# Reshaping a minibinder against a DUF448 protein

Our starting design was an 88-residue helical minibinder that rested its first and third helices against the target, a DUF448 domain-containing protein from Syntrophomonadaceae. Every structure and binding outcome here was predicted by computer, and none was measured.

The target sequence: MNMARMRKLPLRMCVGCREMKIKKELIRIVRSPDGQIVVDSTGKKAGRGAYICPDLQCFNKAVKSKSIHKALEHDIPAEVLAAIEAKIAGMNS

The starting binder: DELEDLSEEEIEEFEDNMDDIGEDLWDIILKARKNGKSVKDISREQLVSVARRFLKKHLHRNLKSPKEQRRAIRLILDYMLEVIKEYQ

A model of the two together, with the target as the first chain:
């Protein structure tokens, strides 16, 4: 059995738990070229990205440690933090 | 007239890793701004370098013909130009 042609899965680090995870399984927050900070549902939005697990423990840890702020080099608006939390709730319900 | 010769696997690899392109462009744009320049001053050579690195890293196995490579470079460049336009 030859499995040598398996496609490599892209990995990114969760800024909460700091573990490498499959990118599709993470929530991406992006600082876009127009200066907005948004949750990027597509994974295709250009800009500087930060990734977190869809897990309230990882999210709370990232907020407490300012890890999203550090990754994006910008303060994170409260409405964006609320959107991340809402997305986590929608994905785990 | 048939414009897309890339396989579904190659398109998926491009889309899965498009954030790398955006991260590289962000770094180039920040460097230009720190030097008192604008996004208009980013050279084509810098953009082609990013595109070729991306092609080699993520698309190389099935893009051996010059035609396929030029098409992939064009797709990557088109994406980068869209990003640059948004920085205006």
């Amino acid at each position: 059995m030859n499995m040598a042609r398996m496609r490599k899965l892209p990995l990114r680090m969760c800024v909460g738990c700091r573990e490498m995870k499959i990118k599709k399984e993470l929530i991406r927050i992006v600082r876009s070229p127009d200066g907005q900070i948004v949750v990027d549902s597509t994974g295709k939005k250009a800009g500087r990205g930060a990734y977190i697990c869809p897990d309230l423990q990882c999210f709370n840890k990232a907020v407490k440690s300012k890890s999203i702020h550090k990754a994006l080099e910008h303060d994170i608006p409260a409405e964006v933090l609320a959107a991340i939390e809402a997305k986590i709730a929608g994905m785990n319900s | 007239d048939e414009l897309e010769d890339l396989s579904e696997e190659e398109i998926e690899e491009f889309e899965d890793n498009m954030d790398d392109i955006g991260e590289d462009l962000w770094d180039i744009i920040l460097k230009a701004r720190k030097n008192g320049k604008s996004v208009k001053d980013i050279s084509r050579e810098q953009l082609v370098s990013v595109a070729r690195r991306f092609l080699k890293k993520h698309l190389h196995r099935n893009l051996k013909s010059p035609k396929e490579q030029r098409r992939a470079i064009r797709l990557i460049l088109d994406y980068m130009l869209e990003v640059i336009k948004e920085y205006q």

The binder's first helix offered acidic residues, E15, D16, D19, D20, E23 and D27, to a basic target surface that included R7, R12, K23, K44 and R48. Its third helix lay along the target's loops at P33, K44 and A46. Mutations below always refer to the binder, and each variant was compared with the current lead.

## E15F

Let's begin on the first helix, where E15 formed a salt bridge with target K44. Phenylalanine here was predicted to impair binding. The variant could not be placed reliably on the target, perhaps because an attractive negative charge had gone.

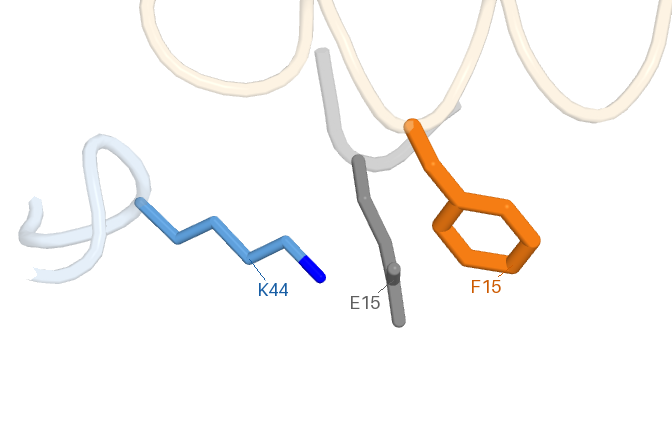
E15F beside target K44, with the old side chain gray, the new one orange and target residues blue. Each close-up shows one of several predicted models, with close polar atoms joined by dashes; some don't hold up in repeat predictions, and the text doesn't count them.

## D19S

One turn along, D19 paired with target R12 and K23 and hydrogen-bonded to target Y51. With serine, predicted affinity fell, and the binding pose became uncertain. Serine is short and neutral, so it probably could not replace a carboxylate held between positive charges.

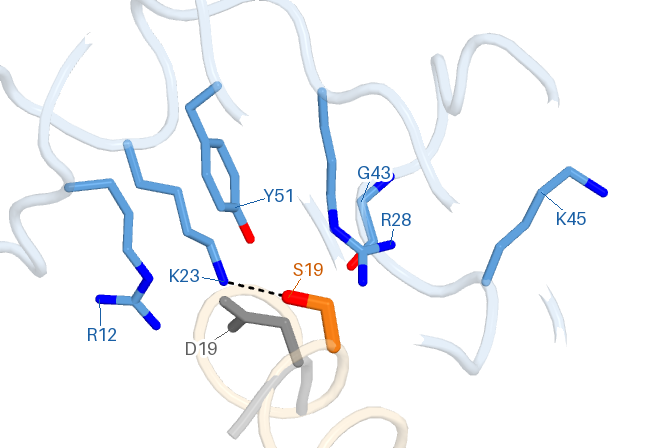
D19S among target R12, K23 and Y51.

## E15Y and N17E

This variant changed E15, the partner of target K44, along with N17, which only grazed target P10, R12 and K23. The pair was predicted to destabilize the complex. No dependable pose emerged; adding an acid nearby had not rescued an aromatic at 15, though the separate effects were unknown.

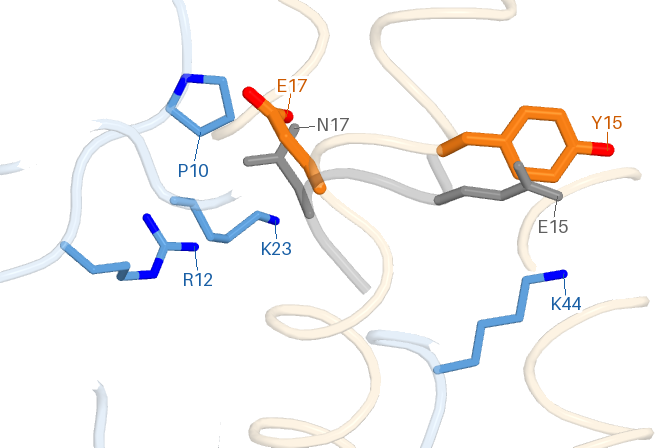
E15Y and N17E with target P10, R12, K23 and K44.

## V83I

Over on the third helix, V83 rested against target A46. Isoleucine left predicted affinity about level, and the lead stayed. The new side chain only brushed A46, so its extra carbon apparently added nothing useful.

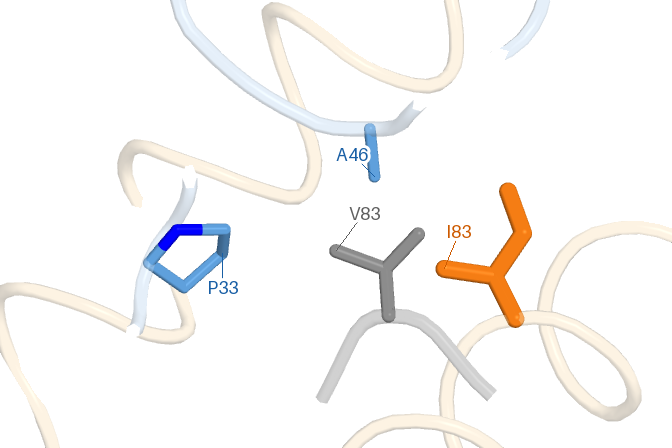
V83I near target P33 and A46.

## W26F

Back on the first helix, W26 leaned on target R31 and R48. Phenylalanine was predicted to stabilize the complex, and this became the current lead. F26 kept those neighbors and also reached target S32, P33 and G47. The smaller ring may have let the helix settle closer to these loops.

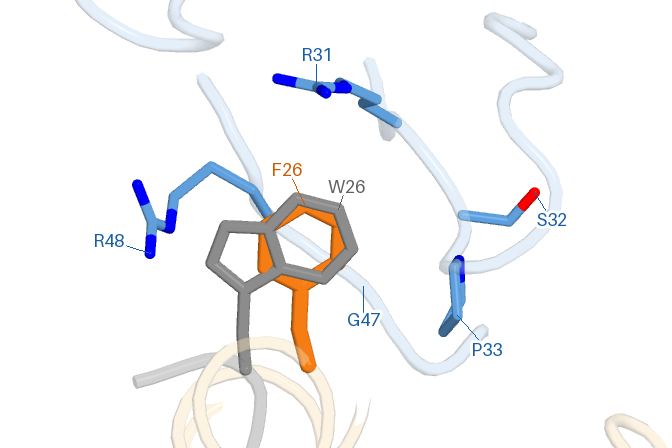
W26F with target R31, S32, P33, G47 and R48.

## D20L

D20 formed a salt bridge with target R12. Swapping it for leucine was computed to be favorable, and we carried it forward. L20 lay against R12, although salt bridges from binder D16 to target K24 and binder E23 to target R48 disappeared. Arginine has a nonpolar stem, and covering it may have been worth more than another charge pair, since binder D19 already supplied one.

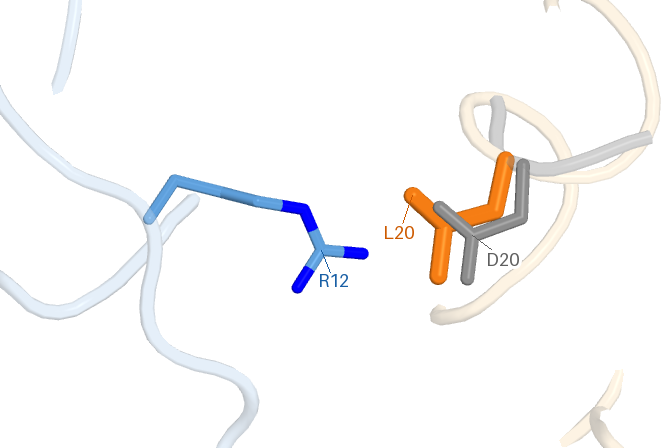
D20L beside target R12.

## L6I and E13M

Neither L6, in a loop, nor E13, on the first helix, touched the target consistently. With isoleucine and methionine there, predicted affinity rose, and both mutations joined the lead. Neither new residue made a lasting contact, though binder D19 now nestled against target K23. The contacts did not clearly explain the gain or assign it to either mutation.

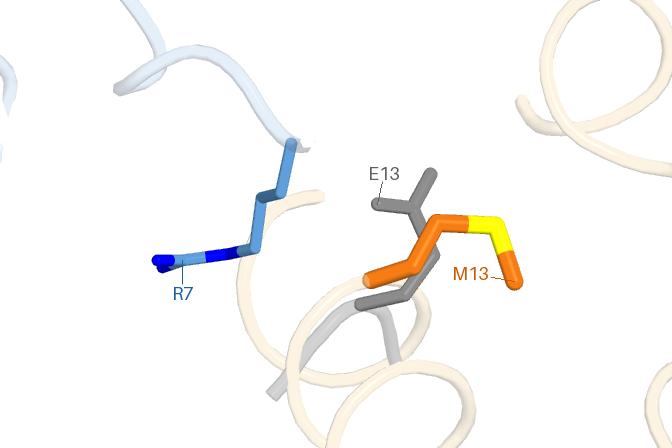
E13M with target R7.

## L59E

L59 sat on the second helix, off the interface. Glutamate there was predicted to impair binding. It found no target partner, while binder Y87 lost touch with target S32. A charge replacing leucine might have disturbed how the binder's helices fitted together.

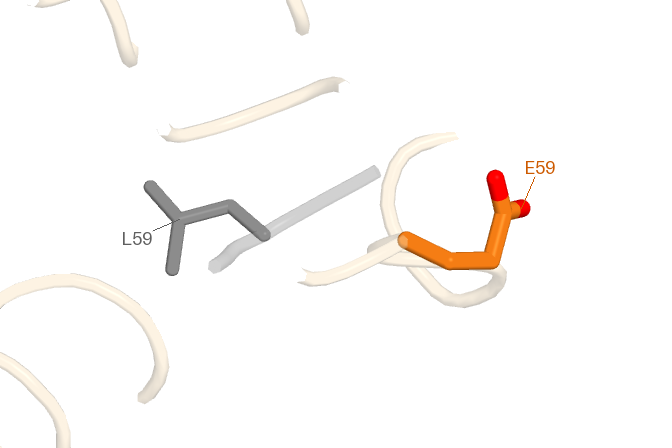
L59E, with the old binder laid onto the new pose and no target residue near enough to draw.

## M18I and F26S

Now consider two first-helix positions: M18 lay against target K44, and F26 against target R31, S32, P33, G47 and R48. Isoleucine and serine together were predicted to improve binding, giving us a new lead. I18 retained K44, S26 kept only P33 and G47, and binder L30 came to rest on P33. Less bulk at 26 may again have allowed a closer approach, but M18I could also have contributed.

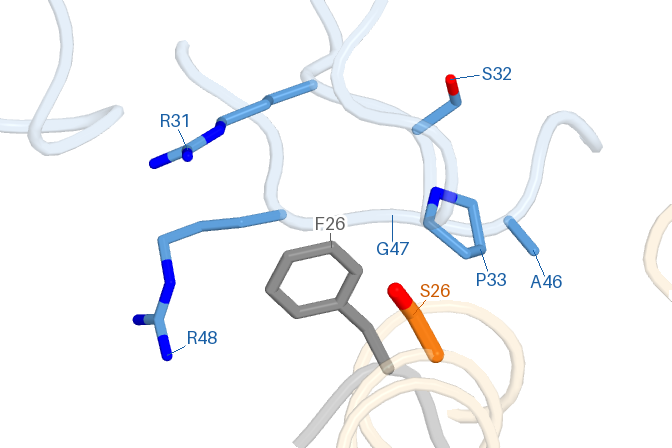
F26S with target R31, P33, G47 and R48.

## E23W and R33N

Binder E23 lay along target G47 and R48 and hydrogen-bonded to the backbone of G49, while binder R33 skimmed target P33 and D34. This double mutation was computed to be strongly unfavorable. W23 touched R48 but lost the hydrogen bond, and N33 held no lasting contact. The salt bridge from binder E86 to target K45 also vanished. Losing the backbone anchor was a plausible cause, though neither mutation was tested alone.

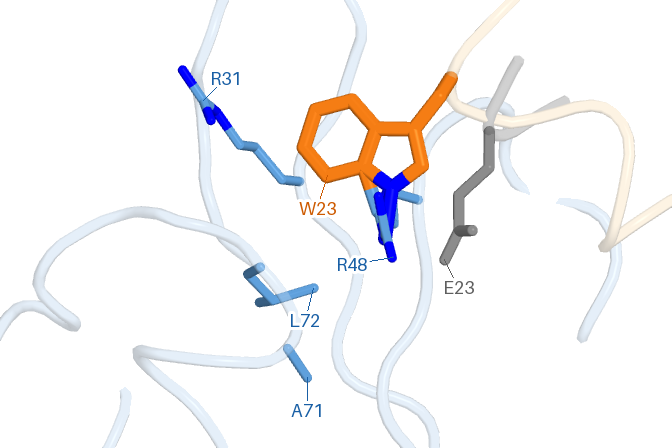
E23W near target R31 and R48, with the old binder laid onto the new pose.

## N17Q

N17, on the first helix, just reached target K23. Glutamine was predicted to leave binding essentially unchanged and was not kept. It made only glancing contact with target P10, R12 and K23, as one might expect at the interface's edge.

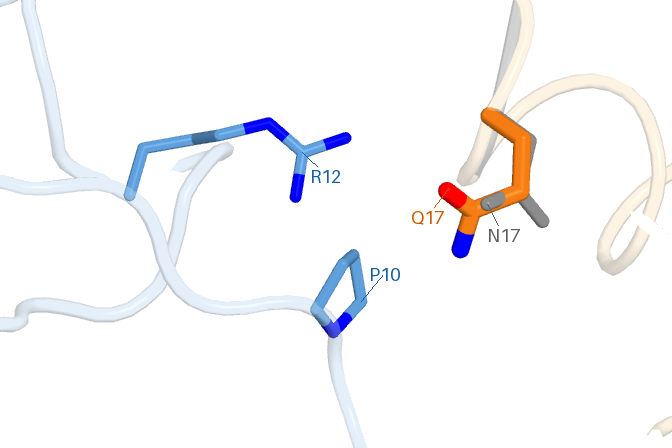
N17Q near target P10 and R12.

## K64M

K64 occupied a binder loop with no regular target partner. Methionine was computed to be roughly neutral, so the lead stood. M64 also stayed clear of the target, and binder Y87 slipped from target S32 at no evident cost.

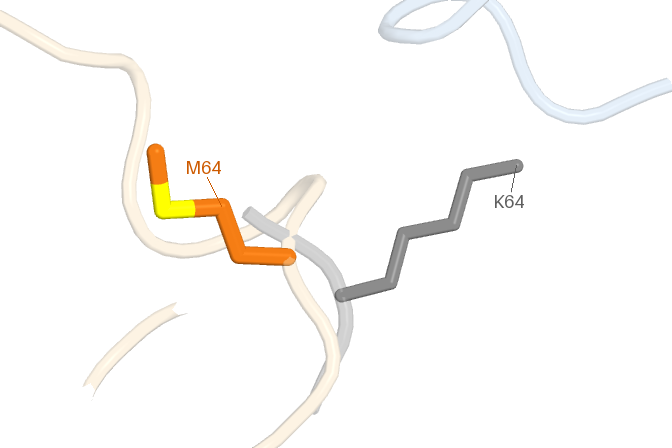
K64M, with no target residue near enough to draw.

## D16W and V83Y

D16 formed a salt bridge with target R7, rested on P10 and made backbone hydrogen bonds with R12 and K23; V83 met target A46. With aromatics at both positions, predicted affinity fell sharply. The pose could no longer be trusted. Lost charge at 16, crowding at 83, or both could have been responsible.

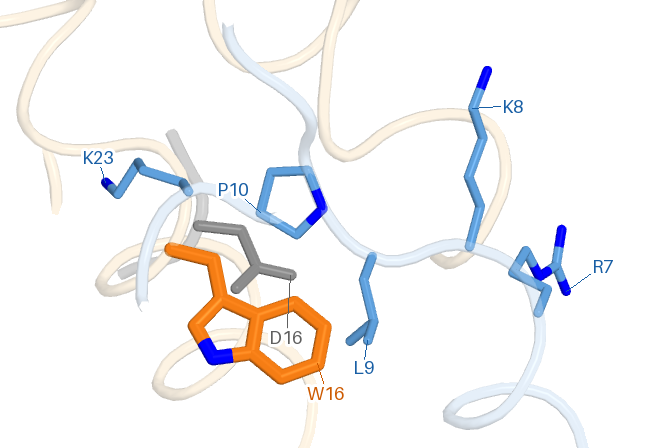
D16W near target R7, P10 and K23.

## F14V and E68Q

F14, on the first helix, and E68, on the third, had no persistent target contacts. Yet this pair was predicted to destabilize the complex greatly. Neither replacement engaged the target. Binder S26 lost target G47, while salt bridges formed from binder E23 to target R48 and binder R33 to target D34. These shifts hardly explained the drop; F14 may have supported the binder's own fold.

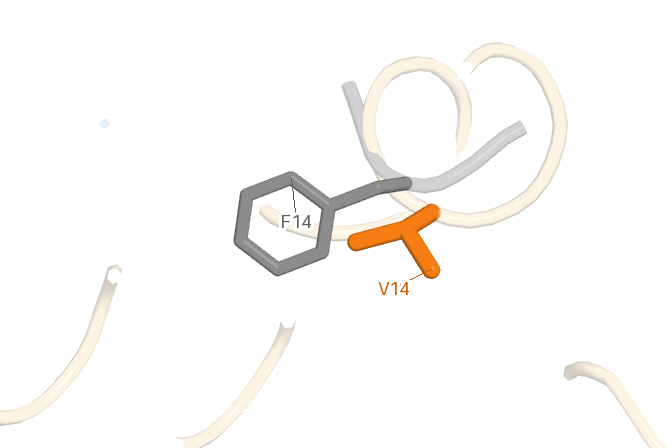
F14V, with no target residue near enough to draw.

## D16R and Y87R

Here we return to D16, the partner of target R7. It changed alongside Y87, which lay across target S32, P33 and D34 and hydrogen-bonded to K45. Arginine at both sites was predicted to impair binding severely. No reliable pose remained. The added positive charges probably repelled this basic surface, though we could not divide the blame.

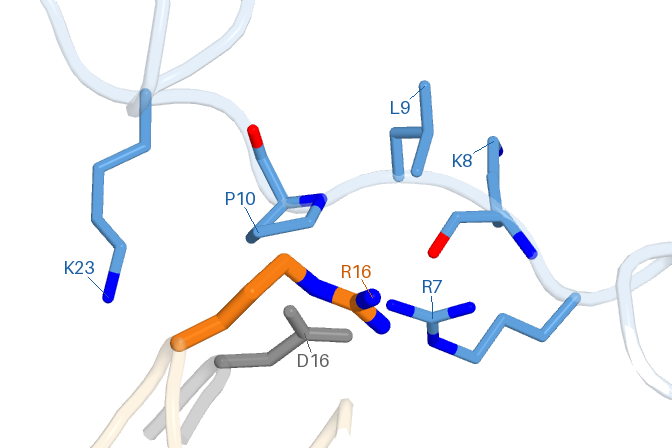
D16R near target R7, P10 and K23, with the variant laid onto the earlier design's pose.

## E9Q and E15L

On the first helix, E9 had no settled target contact, and E15 by now made only a backbone hydrogen bond with target K23. Predicted affinity fell with glutamine and leucine in their places. L15 kept that bond and Q9 stayed unengaged, so direct contacts offered no explanation. As with the earlier replacements of E15, less negative charge may have weakened longer-range attraction.

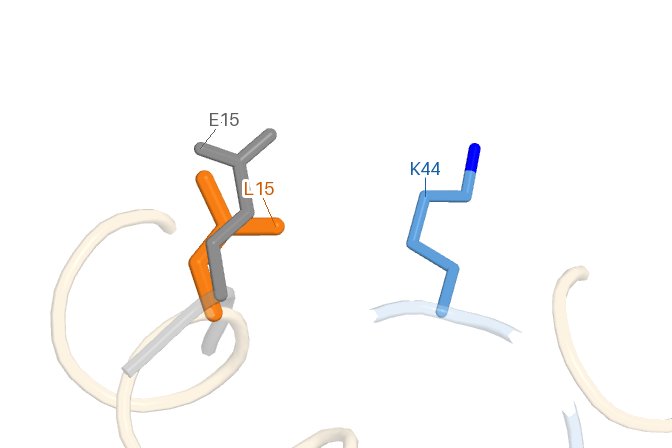
E15L near target K44.

## V83L

V83 still rested on target A46. Leucine was computed to be unfavorable. It kept A46, and binder Y87 gained that contact, but binder E86 lost its salt bridge to target K45 and binder E15 its hydrogen bond to target K23. Since isoleucine had been tolerated, shape may have mattered more than size.

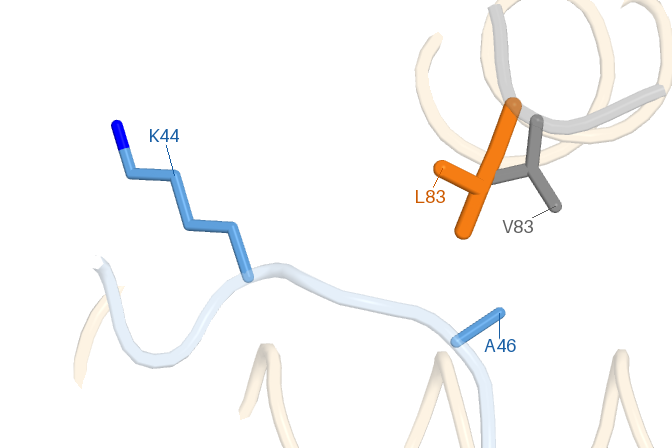
V83L near target K44 and A46.

## What this target wants

The best design carried L6I, E13M, M18I, D20L and W26S. It was predicted to bind far better than the start, with a confidently modelled interface.

Its sequence: DELEDISEEEIEMFEDNIDLIGEDLSDIILKARKNGKSVKDISREQLVSVARRFLKKHLHRNLKSPKEQRRAIRLILDYMLEVIKEYQ

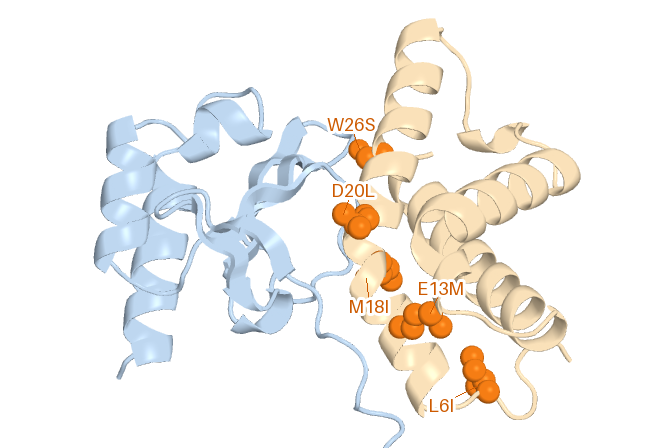
The final complex, with the target pale blue, the binder pale orange and side chains that differ from the start as orange spheres.

So what did the predictions favor? First, an acidic face on the binder's first helix: E12 and D16 toward target R7, D19 between target R12 and K23, E23 at the backbone of target G49, and E15 retained nearby. Only E15 and D19 were tested singly.

Second, they favored nonpolar side chains along the target's basic ones, with binder L20 on R12 and I18 on K44. Something smaller than tryptophan suited position 26, with binder I29 and L30 covering target P33.

Third, the favored design kept its third helix intact: Y79 bonded to the backbone of target K44, V83 on A46, E86 paired with K45, and Y87 across S32 to D34. Valine or isoleucine suited position 83.

Finally, the predictions argued against putting aromatics or positive charges in place of E15, D16 or E23, and against assuming that hydrophobic residues off the interface, such as L59, were free to change.